The target is a STAS domain protein from Enterobacteriaceae.

Target sequence: MTPQLTWTREADTLVLAGELDQDVLAPLWDARVEAMNGVTRIDLSQISRVDTGGLALLAHLVNQAKKQGNAVSLSGVNDKVYALAQLYNLPEDVLPRM

Starting antibody Fv, numbered sequentially along each chain: VH: EVQLVESGGGLVQPGGSLRLSCAASGFIIQLAFIHWVRQAPGKGLEWVARIFPFDGLPRYADSVKGRFTISADTSKNTAYLQMNSLRAEDTAVYYCARLNIVADDLGLYLEYWGQGTLVTVSS VL: DIQMTQSPSSLSASVGDRVTITCRASQDLSQYGNNNLAWYQQKPGKAPKLLIYWADKLESGVPSRFSGSGSGTDFTLTISSLQPEDFATYYCQQSFLGLFTFGQGTKVEIK

Computed backbone of the complex, before any changes:
């Protein structure tokens, strides 16, 4: 029906659920500084779809953690997301694997 | 509802500089890949540059490397193409375009295009 | 660099004719299981418009008289029954490892 994106904090992990779809990114985009505070892992195991806007948002969240002095890695990522990043020829550190 | 509007074209002498703008509406520019494609009068399309505007992940065609710089101003939702050391062969209509693909498709295509802005490099 | 060569560079045809345009890539485009090739239509004074993606997928709103085919290095755009509004220039485009390359274009003129 309507795409949804939600996020929750579990210790140092930001858990994302729903879809990383260009139509639903704005709330997390707006909250990115607060959402990423103290985060060292972004868990995508409950994300069902990632489009180009979603890929871009993930890259920004990783960069936000770096600005806050944290190393961050991604877990639970569909291999097709990394294939998309490779098609764009993005550096590996844009979407760090565990 | 996605729109891209180019501006800043004009007449410039060889060796001069010009900055083109690509104003975006209907989407957050930081969450998109923005491309510049040019077309010399009577000629075909030539890809020029691409940016992913959050940490400056630019890529350039060999014909413009070192002379052109692509950038974005996130507060204005606008991408820019700074063109330096212009040559007669840079004369073209310049289009900005946005990529739109999904992870499962793995295809790359330019779905949204602006109207274009003309750059003429002539003595 | 991948080079894209279109043939013919121009053609003249009558309304109702079947028109075929070819595009040859200098490298095999099927690396990820689908051909990463698109076709665009450009009318005078207008920005290009996407017609076909993944070599043979029709973009939404594009008339069914347009079709794409081919794989690997050889691709074809076909207009099954040429209409007056199809007077335009057609470009193939590939992307590979973040690089975009267009063919030189095929101008279709109505007799």
């Amino acid at each position: 029906m309507t795409p949804q994106l939600t996020w929750t904090r579990e210790a140092d992990t930001l858990v994302l659920a729903g879809e990383l779809d260009q139509d639903v990114l704005a709330p997390l985009w707006d909250a990115r500084v607060e959402a990423m505070n103290g985060v060292t892992r972004i868990d995508l195991s409950q994300i069902s779809r990632v489009d180009t806007g979603g890929l871009a948002l993930l890259a920004h969240l990783v960069n936000q953690a770096k600005k806050q002095g944290n190393a961050v890695s991604l877990s639970g990522v569909n291999d097709k997301v990394y294939a998309l990043a490779q098609l764009y020829n993005l550096p590996e550190d844009v979407l760090p694997r565990m | 509802e996605v729109q891209l509007v180019e501006s800043g074209g004009g007449l410039v002498q060889p060796g001069g500089s010009l900055r083109l703008s690509c104003a975006a509406s209907g989407f957050i520019i930081q969450l998109a890949f923005i491309h510049w494609v040019r077309q010399a009068p009577g000629k075909g399309l030539e890809w020029v540059a691409r940016i992913f505007p959050f940490d400056g992940l630019p890529r350039y065609a060999d014909s413009v490397k070192g002379r052109f710089t692509i950038s974005a101003d996130t507060s204005k939702n606008t991408a820019y193409l700074q063109m330096n050391s212009l040559r007669a062969e840079d004369t073209a209509v310049y289009y900005c375009a946005r990529l739109n693909i999904v992870a499962d498709d793995l295809g790359l295509y330019l779905e949204y295009w602006g109207q274009g802005t003309l750059v003429t490099v002539s003595s | 660099d991948i080079q894209m060569t279109q043939s013919p560079s121009s053609l003249s045809a009558s309304v109702g004719d079947r028109v075929t345009i070819t595009c040859r890539a200098s490298q095999d485009l099927s690396q990820y299981g689908n051909n990463n090739l698109a076709w665009y239509q450009q009318k005078p004074g207008k920005a290009p418009k996407l017609l076909i993606y993944w070599a043979d997928k029709l973009e939404s709103g594009v008339p069914s008289r347009f079709s794409g085919s081919g794989s690997g290095t050889d691709f074809t755009l076909t207009i099954s029954s040429l209409q007056p509004e199809d007077f335009a220039t057609y470009y193939c485009q590939q992307s590979f490892l973040g690089l975009f390359t267009f063919g030189q274009g095929t101008k279709v003129e109505i007799k």

Every structure and binding outcome here is computed, not measured.

If VH proline 53 to alanine were made, binding to the target would probably be about the same. The proline only grazes target His60, and the alanine has no lasting contact, so little seems to depend on this side chain. Neighbouring VH Phe52 gains contact with target Leu90. The starting design remains the incumbent, the best so far.

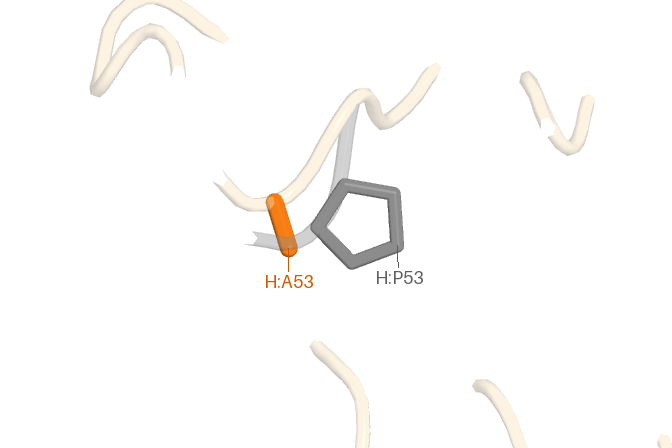
VH proline 53 to alanine, old side chain gray and new orange, with no target residue (blue in other close-ups) near enough to draw. Dashes in these pictures mark polar contacts in a single prediction; the text follows the consensus of the predictions, so the two can differ.

The next mutant combines VH phenylalanine 54 to tyrosine, isoleucine 101 to glutamine and leucine 106 to glutamine, and it is predicted to bind more tightly than the incumbent. VH Tyr54 keeps the ring against target Ala59, His60 and Asn63 and also reaches Val94. Where the isoleucine rested on target Thr52, VH Gln101 makes a backbone-to-backbone hydrogen bond with it, lies against Leu84 and hydrogen-bonds to Tyr88. Glutamine's length and polar tip plausibly suit this mixed surface.

VH Gln106 mostly gives up the leucine's contact with target Leu87, while VH Val102 gains target Arg49 and VH Ala103 gains target Val81 and Leu84. No single change can take the credit, and all three enter the new incumbent.

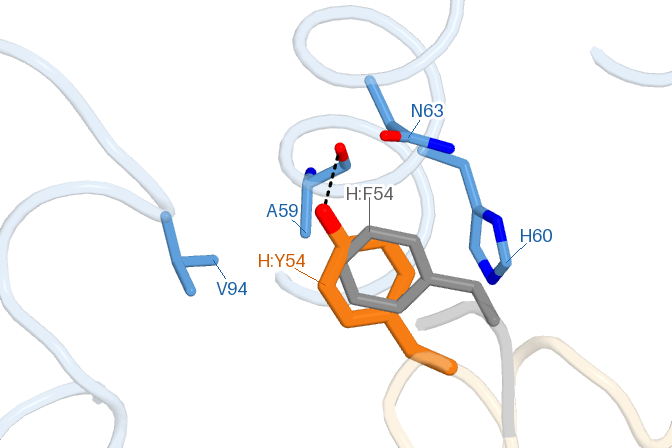
VH phenylalanine 54 to tyrosine, with target Ala59, His60, Asn63 and Val94.

Carrying VH leucine 31 to tryptophan, the binder falls far short of the incumbent in predicted binding. The leucine sits in a largely hydrophobic patch of target Leu25, Trp29, Ala56, Leu57 and His60. Tryptophan keeps all but His60, yet VH Ile28 loses target Ala26 and Trp29. The bulky indole probably displaces the loop, and new hydrogen bonds elsewhere do not compensate.

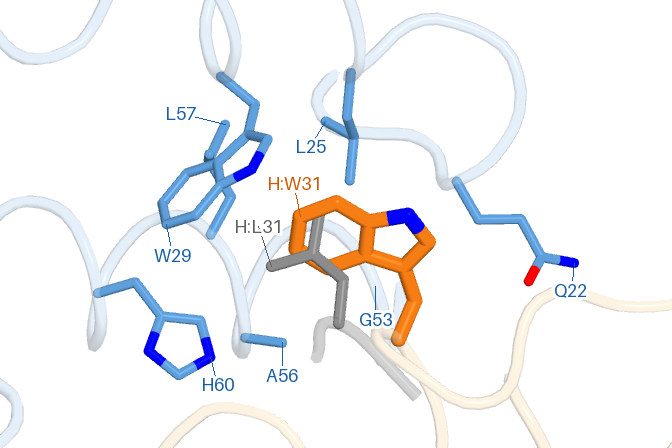
VH leucine 31 to tryptophan, with target Leu25, Trp29, Ala56, Leu57 and His60.

Against the target, the form with VH leucine 31 to phenylalanine and valine 102 to threonine is expected to perform worse than the incumbent. VH Phe31 keeps the leucine's partners and adds target Gly53, and VH Thr102 adds target Asp51 to Arg49. However, VH Tyr54 trades target Asn63 and Val94 for Ala56 and Leu90, and VH Leu99 leaves target Tyr88. The local gains may come at the cost of the surrounding fit.

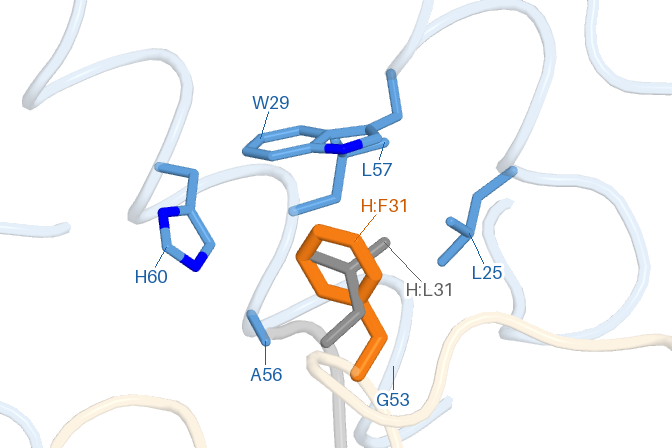
VH leucine 31 to phenylalanine, with target Leu25, Trp29, Gly53 and Ala56.

If VH isoleucine 28 to leucine and glutamine 30 to glutamate were made, binding would probably be severely compromised. VH Leu28 holds target Trp29 but loses Ala26. VH Glu30 retains the glutamine's contact with target Trp29 and its backbone hydrogen bond to His60. Farther away, VH Ala103 loses target Val50 and Lys80. Either the altered branching or the added charge could be responsible.

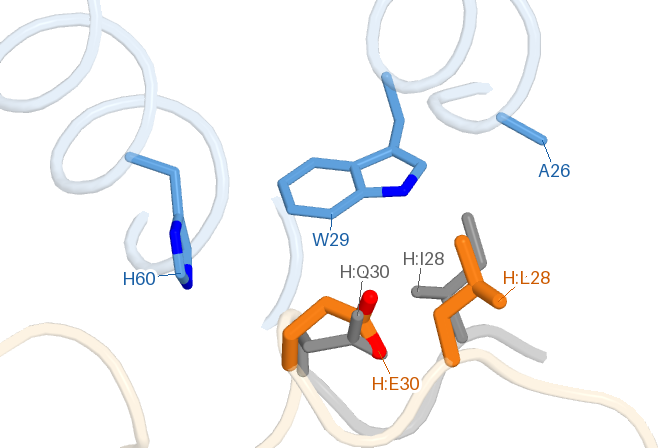
VH isoleucine 28 to leucine and glutamine 30 to glutamate, with target Ala26, Trp29 and His60.

Under evaluation next is VH leucine 108 to valine, and the mutant is predicted to bind about as tightly as the incumbent. The leucine lies against target Leu87 and Tyr88, whereas the shorter valine only brushes Tyr88. VH Gln101 gains packing against that tyrosine, perhaps offsetting the loss. The change is not kept.

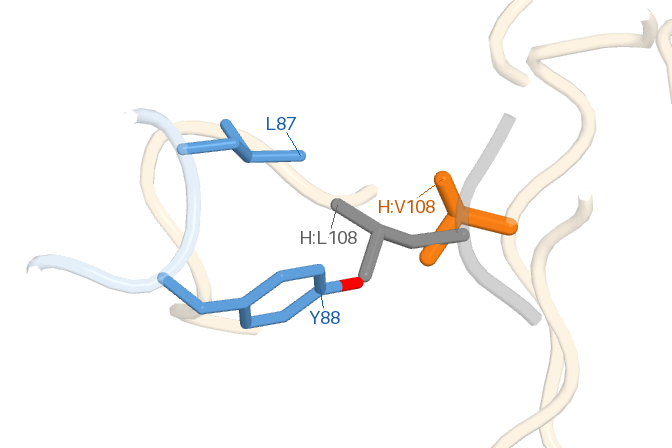
VH leucine 108 to valine, with target Leu87 and Tyr88.

With VH alanine 32 to tyrosine, tyrosine 54 to phenylalanine and alanine 103 to leucine, the binder greatly underperforms the incumbent in modelled binding. VH Tyr32 turns a marginal contact with target Gln22 into packing and a hydrogen bond, but VH Phe54 retains only target His60. VH Ala103 had a backbone hydrogen bond with target Val50 and nestled against Lys80, Val81 and Leu84; the leucine touches Asp51 instead. VH Gln101 also loses its backbone bond to target Thr52, suggesting that leucine is too large for this loop to stay seated.

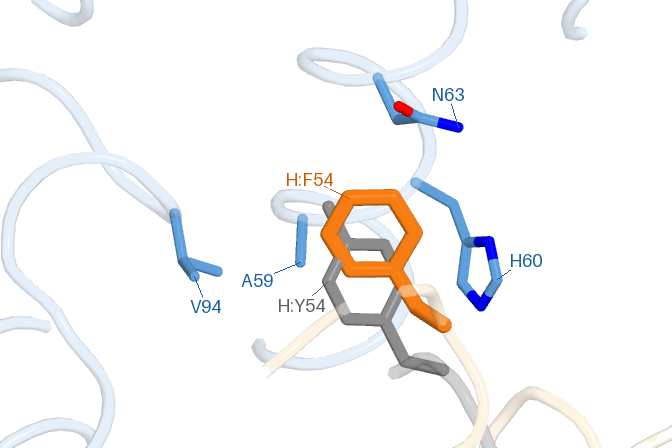
VH tyrosine 54 to phenylalanine, with target Ala59, His60, Asn63 and Val94.

The form with VH glutamine 30 to arginine, VH alanine 32 to leucine and VL leucine 97 to methionine is predicted to perform far worse than the incumbent. VH Gln30 engaged target Trp29 and His60, whereas VH Ala32 only skimmed target Gln22, and VL Leu97 target Leu87 and Asn89. The mutant cannot be placed reliably on the target, so contacts offer no explanation.

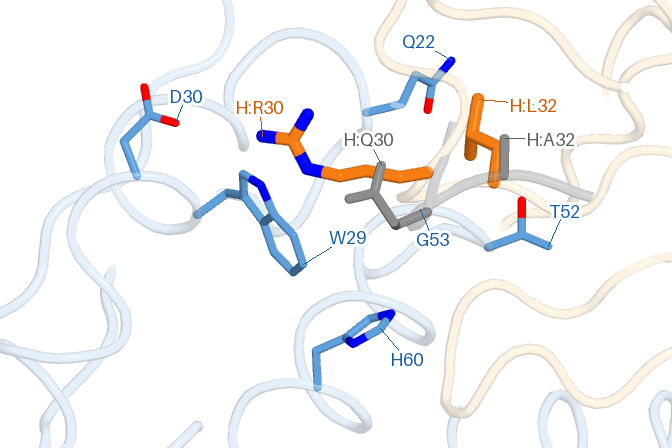
VH glutamine 30 to arginine and alanine 32 to leucine, with target Gln22, Trp29 and His60.

If VH alanine 32 to serine and tyrosine 54 to phenylalanine were made, binding would probably be weakened. The serine, like the alanine, hardly reaches target Gln22, and the phenylalanine keeps all the tyrosine's partners. VH Ala103 loses target Val81, but the contacts otherwise say little about the decline.

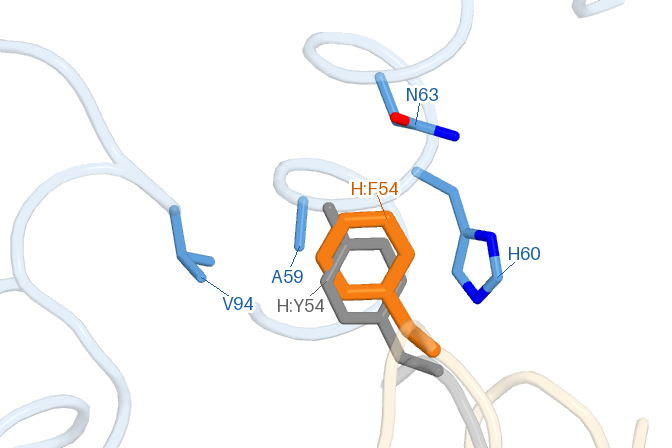
VH tyrosine 54 to phenylalanine, beside target Ala59, His60, Asn63 and Val94.

The changes now evaluated are VH leucine 31 to tyrosine and tyrosine 54 to glycine, giving a predicted binder much looser than the incumbent. No dependable bound structure emerges. Plausibly, a large polar ring fits poorly by target Leu25 and Trp29, while glycine removes the side chain that covered target Ala59, His60, Asn63 and Val94.

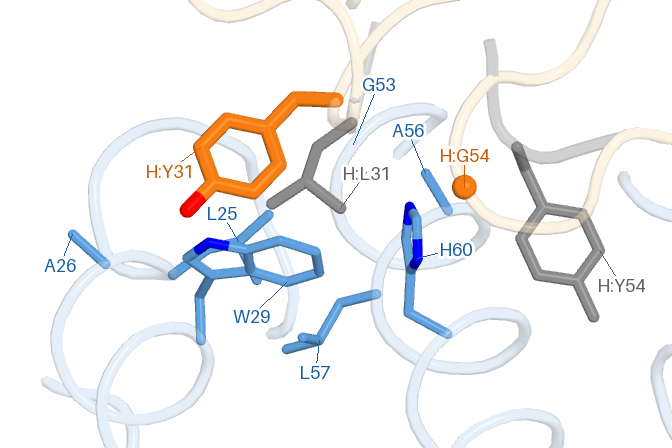
VH leucine 31 to tyrosine and tyrosine 54 to glycine, with target Leu25, Trp29, Ala56 and His60.

Carrying VH asparagine 100 to lysine and valine 102 to phenylalanine, the binder outperforms the incumbent in predicted binding. The asparagine made only glancing contacts, but the long, positive lysine forms salt bridges with target Asp21 and Asp51 and lies along Gln22. VH Phe102 extends the valine's contact with target Arg49 to Asp51. VH Glu111 gains a hydrogen bond to target Gln22, though it nears the like-charged Asp23. Charge pairing and broader packing may both contribute, and both changes are carried forward.

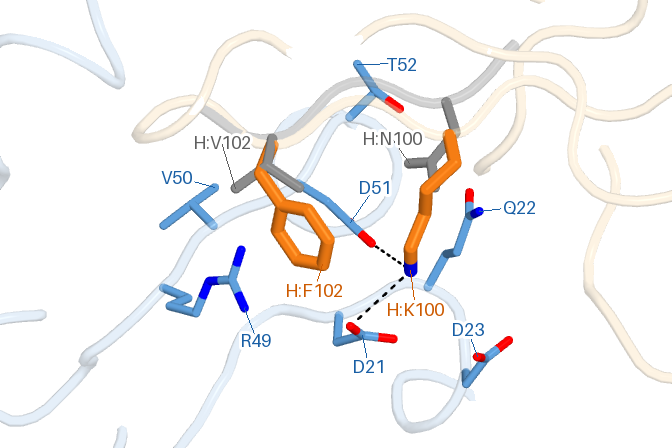
VH asparagine 100 to lysine and valine 102 to phenylalanine, with target Asp21, Gln22, Arg49 and Asp51.

Against the target, the VH aspartate 55 to phenylalanine form is expected to perform better than the new incumbent. The aspartate scarcely met target Leu90, whereas the ring settles against Ala56, Ala59, Leu90 and Val94. VH Tyr54 cedes target Ala59 and Val94 and picks up Ala56. This lone change probably helps by replacing a charge with a hydrophobic cover for a nonpolar patch, and it joins the incumbent.

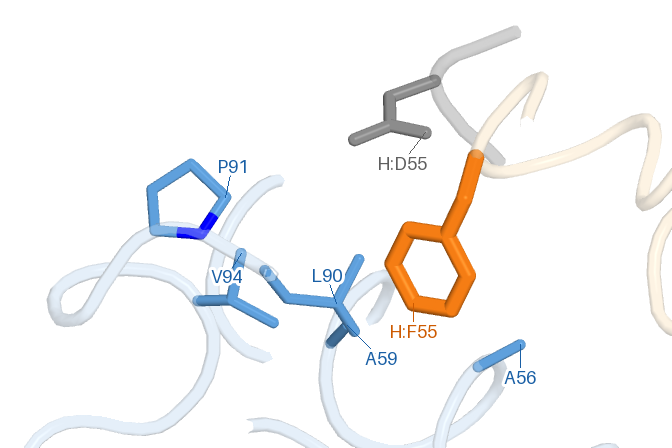
VH aspartate 55 to phenylalanine, with target Ala56, Ala59, Leu90, Pro91 and Val94.

If VH glutamine 30 to glutamate and leucine 31 to valine were made, binding would probably suffer greatly. VH Glu30 keeps target Trp29 and adds packing and a hydrogen bond with His60, while VH Val31 retains target Leu25, Trp29 and Ala56. These local contacts do not explain the drop, although VH Phe52, Tyr54 and Leu57 lose target Thr52, Ala56 and Tyr88, respectively.

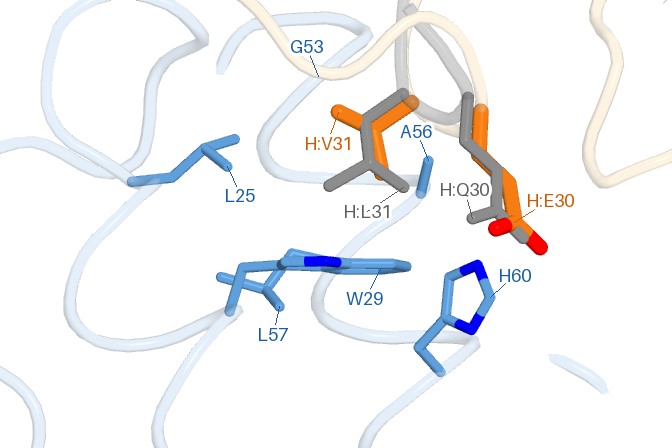
VH glutamine 30 to glutamate and leucine 31 to valine, with target Leu25, Trp29, Ala56 and His60.

Another mutant pairs VH leucine 31 to valine with aspartate 104 to serine, and it is predicted to bind far more loosely than the incumbent. The valine again keeps the leucine's partners. The serine forfeits the aspartate's salt bridge to target Arg49 and only grazes Lys80. That lost charge pair is a likely cause, though it is not tested alone.

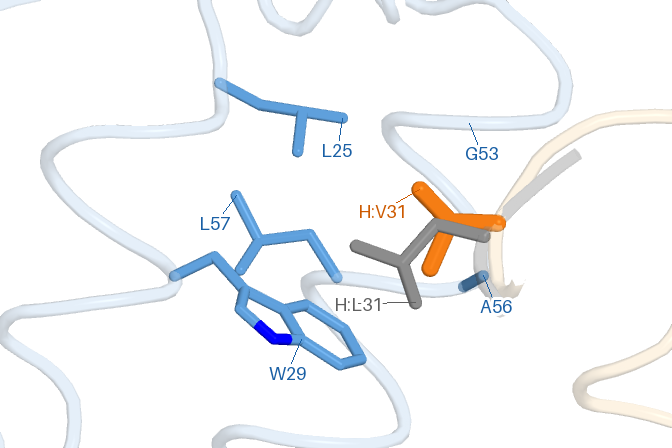
VH leucine 31 to valine, with target Leu25, Trp29, Gly53, Ala56 and Leu57.

With VH leucine 31 to valine and phenylalanine 33 to glutamine, the binder roughly matches the incumbent in computed binding. VH Val31 holds the same patch as the leucine. VH Gln33 loses the ring's contact with target Thr52 but stays against Tyr88 and hydrogen-bonds to it. Either valine is tolerable and its earlier companion changes did the harm, or the glutamine offsets its cost. Neither change is kept.

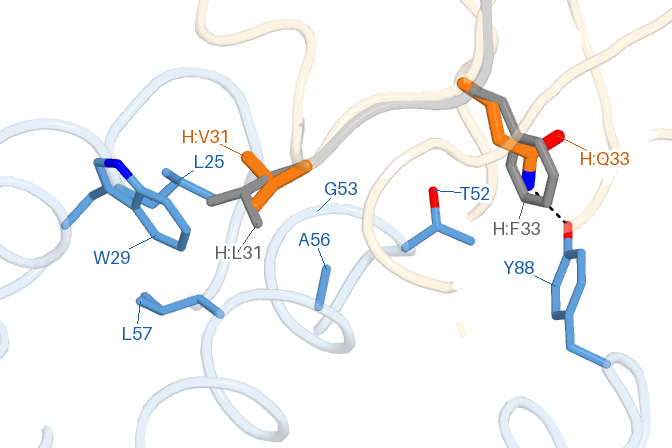
VH leucine 31 to valine and phenylalanine 33 to glutamine, with target Leu25, Trp29, Thr52 and Tyr88.

The best design overall carries VH Tyr54, Phe55, Lys100, Gln101, Phe102 and Gln106, with VL unchanged. Its interface is confidently modelled, and it is predicted to bind far better than the start.

Final sequence: VH: EVQLVESGGGLVQPGGSLRLSCAASGFIIQLAFIHWVRQAPGKGLEWVARIFPYFGLPRYADSVKGRFTISADTSKNTAYLQMNSLRAEDTAVYYCARLKQFADDQGLYLEYWGQGTLVTVSS VL: DIQMTQSPSSLSASVGDRVTITCRASQDLSQYGNNNLAWYQQKPGKAPKLLIYWADKLESGVPSRFSGSGSGTDFTLTISSLQPEDFATYYCQQSFLGLFTFGQGTKVEIK

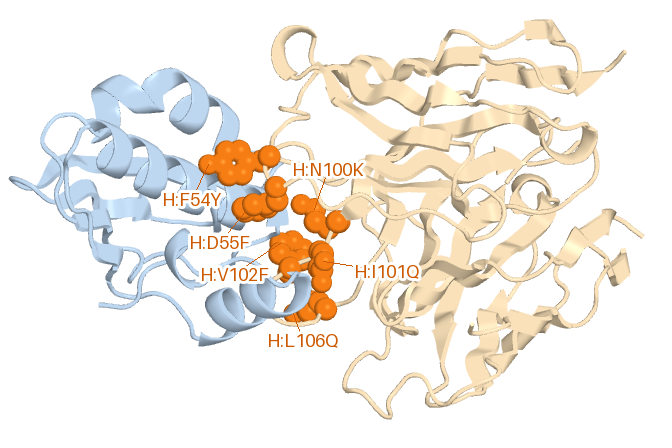
The final complex, target pale blue and binder pale orange, with side chains that differ from the start as orange spheres.

The predictions favor a VH-led interface that lays hydrophobic side chains over the target's helices: VH Ile28 and Leu31 around target Trp29, and aromatic VH Phe52, Tyr54 and Phe55 around target Ala56, with the last ring reaching Leu90 and Val94. At the charged region they favor opposite charges, with VH Lys100 facing target Asp21, Asp23 and Asp51, and VH Asp104 facing target Arg49, which VH Phe102 also covers. VH Gln101 and a small VH Ala103 hold the target backbone at Thr52 and Val50, and the glutamine also bonds to target Tyr88.

The predictions disfavor aromatic rings at VH 31, most clearly tryptophan. On the less certain evidence of combined changes, they also disfavor a charge at VH 30, bulk at VH 32 or 103, and the loss of VH Tyr54 or Asp104.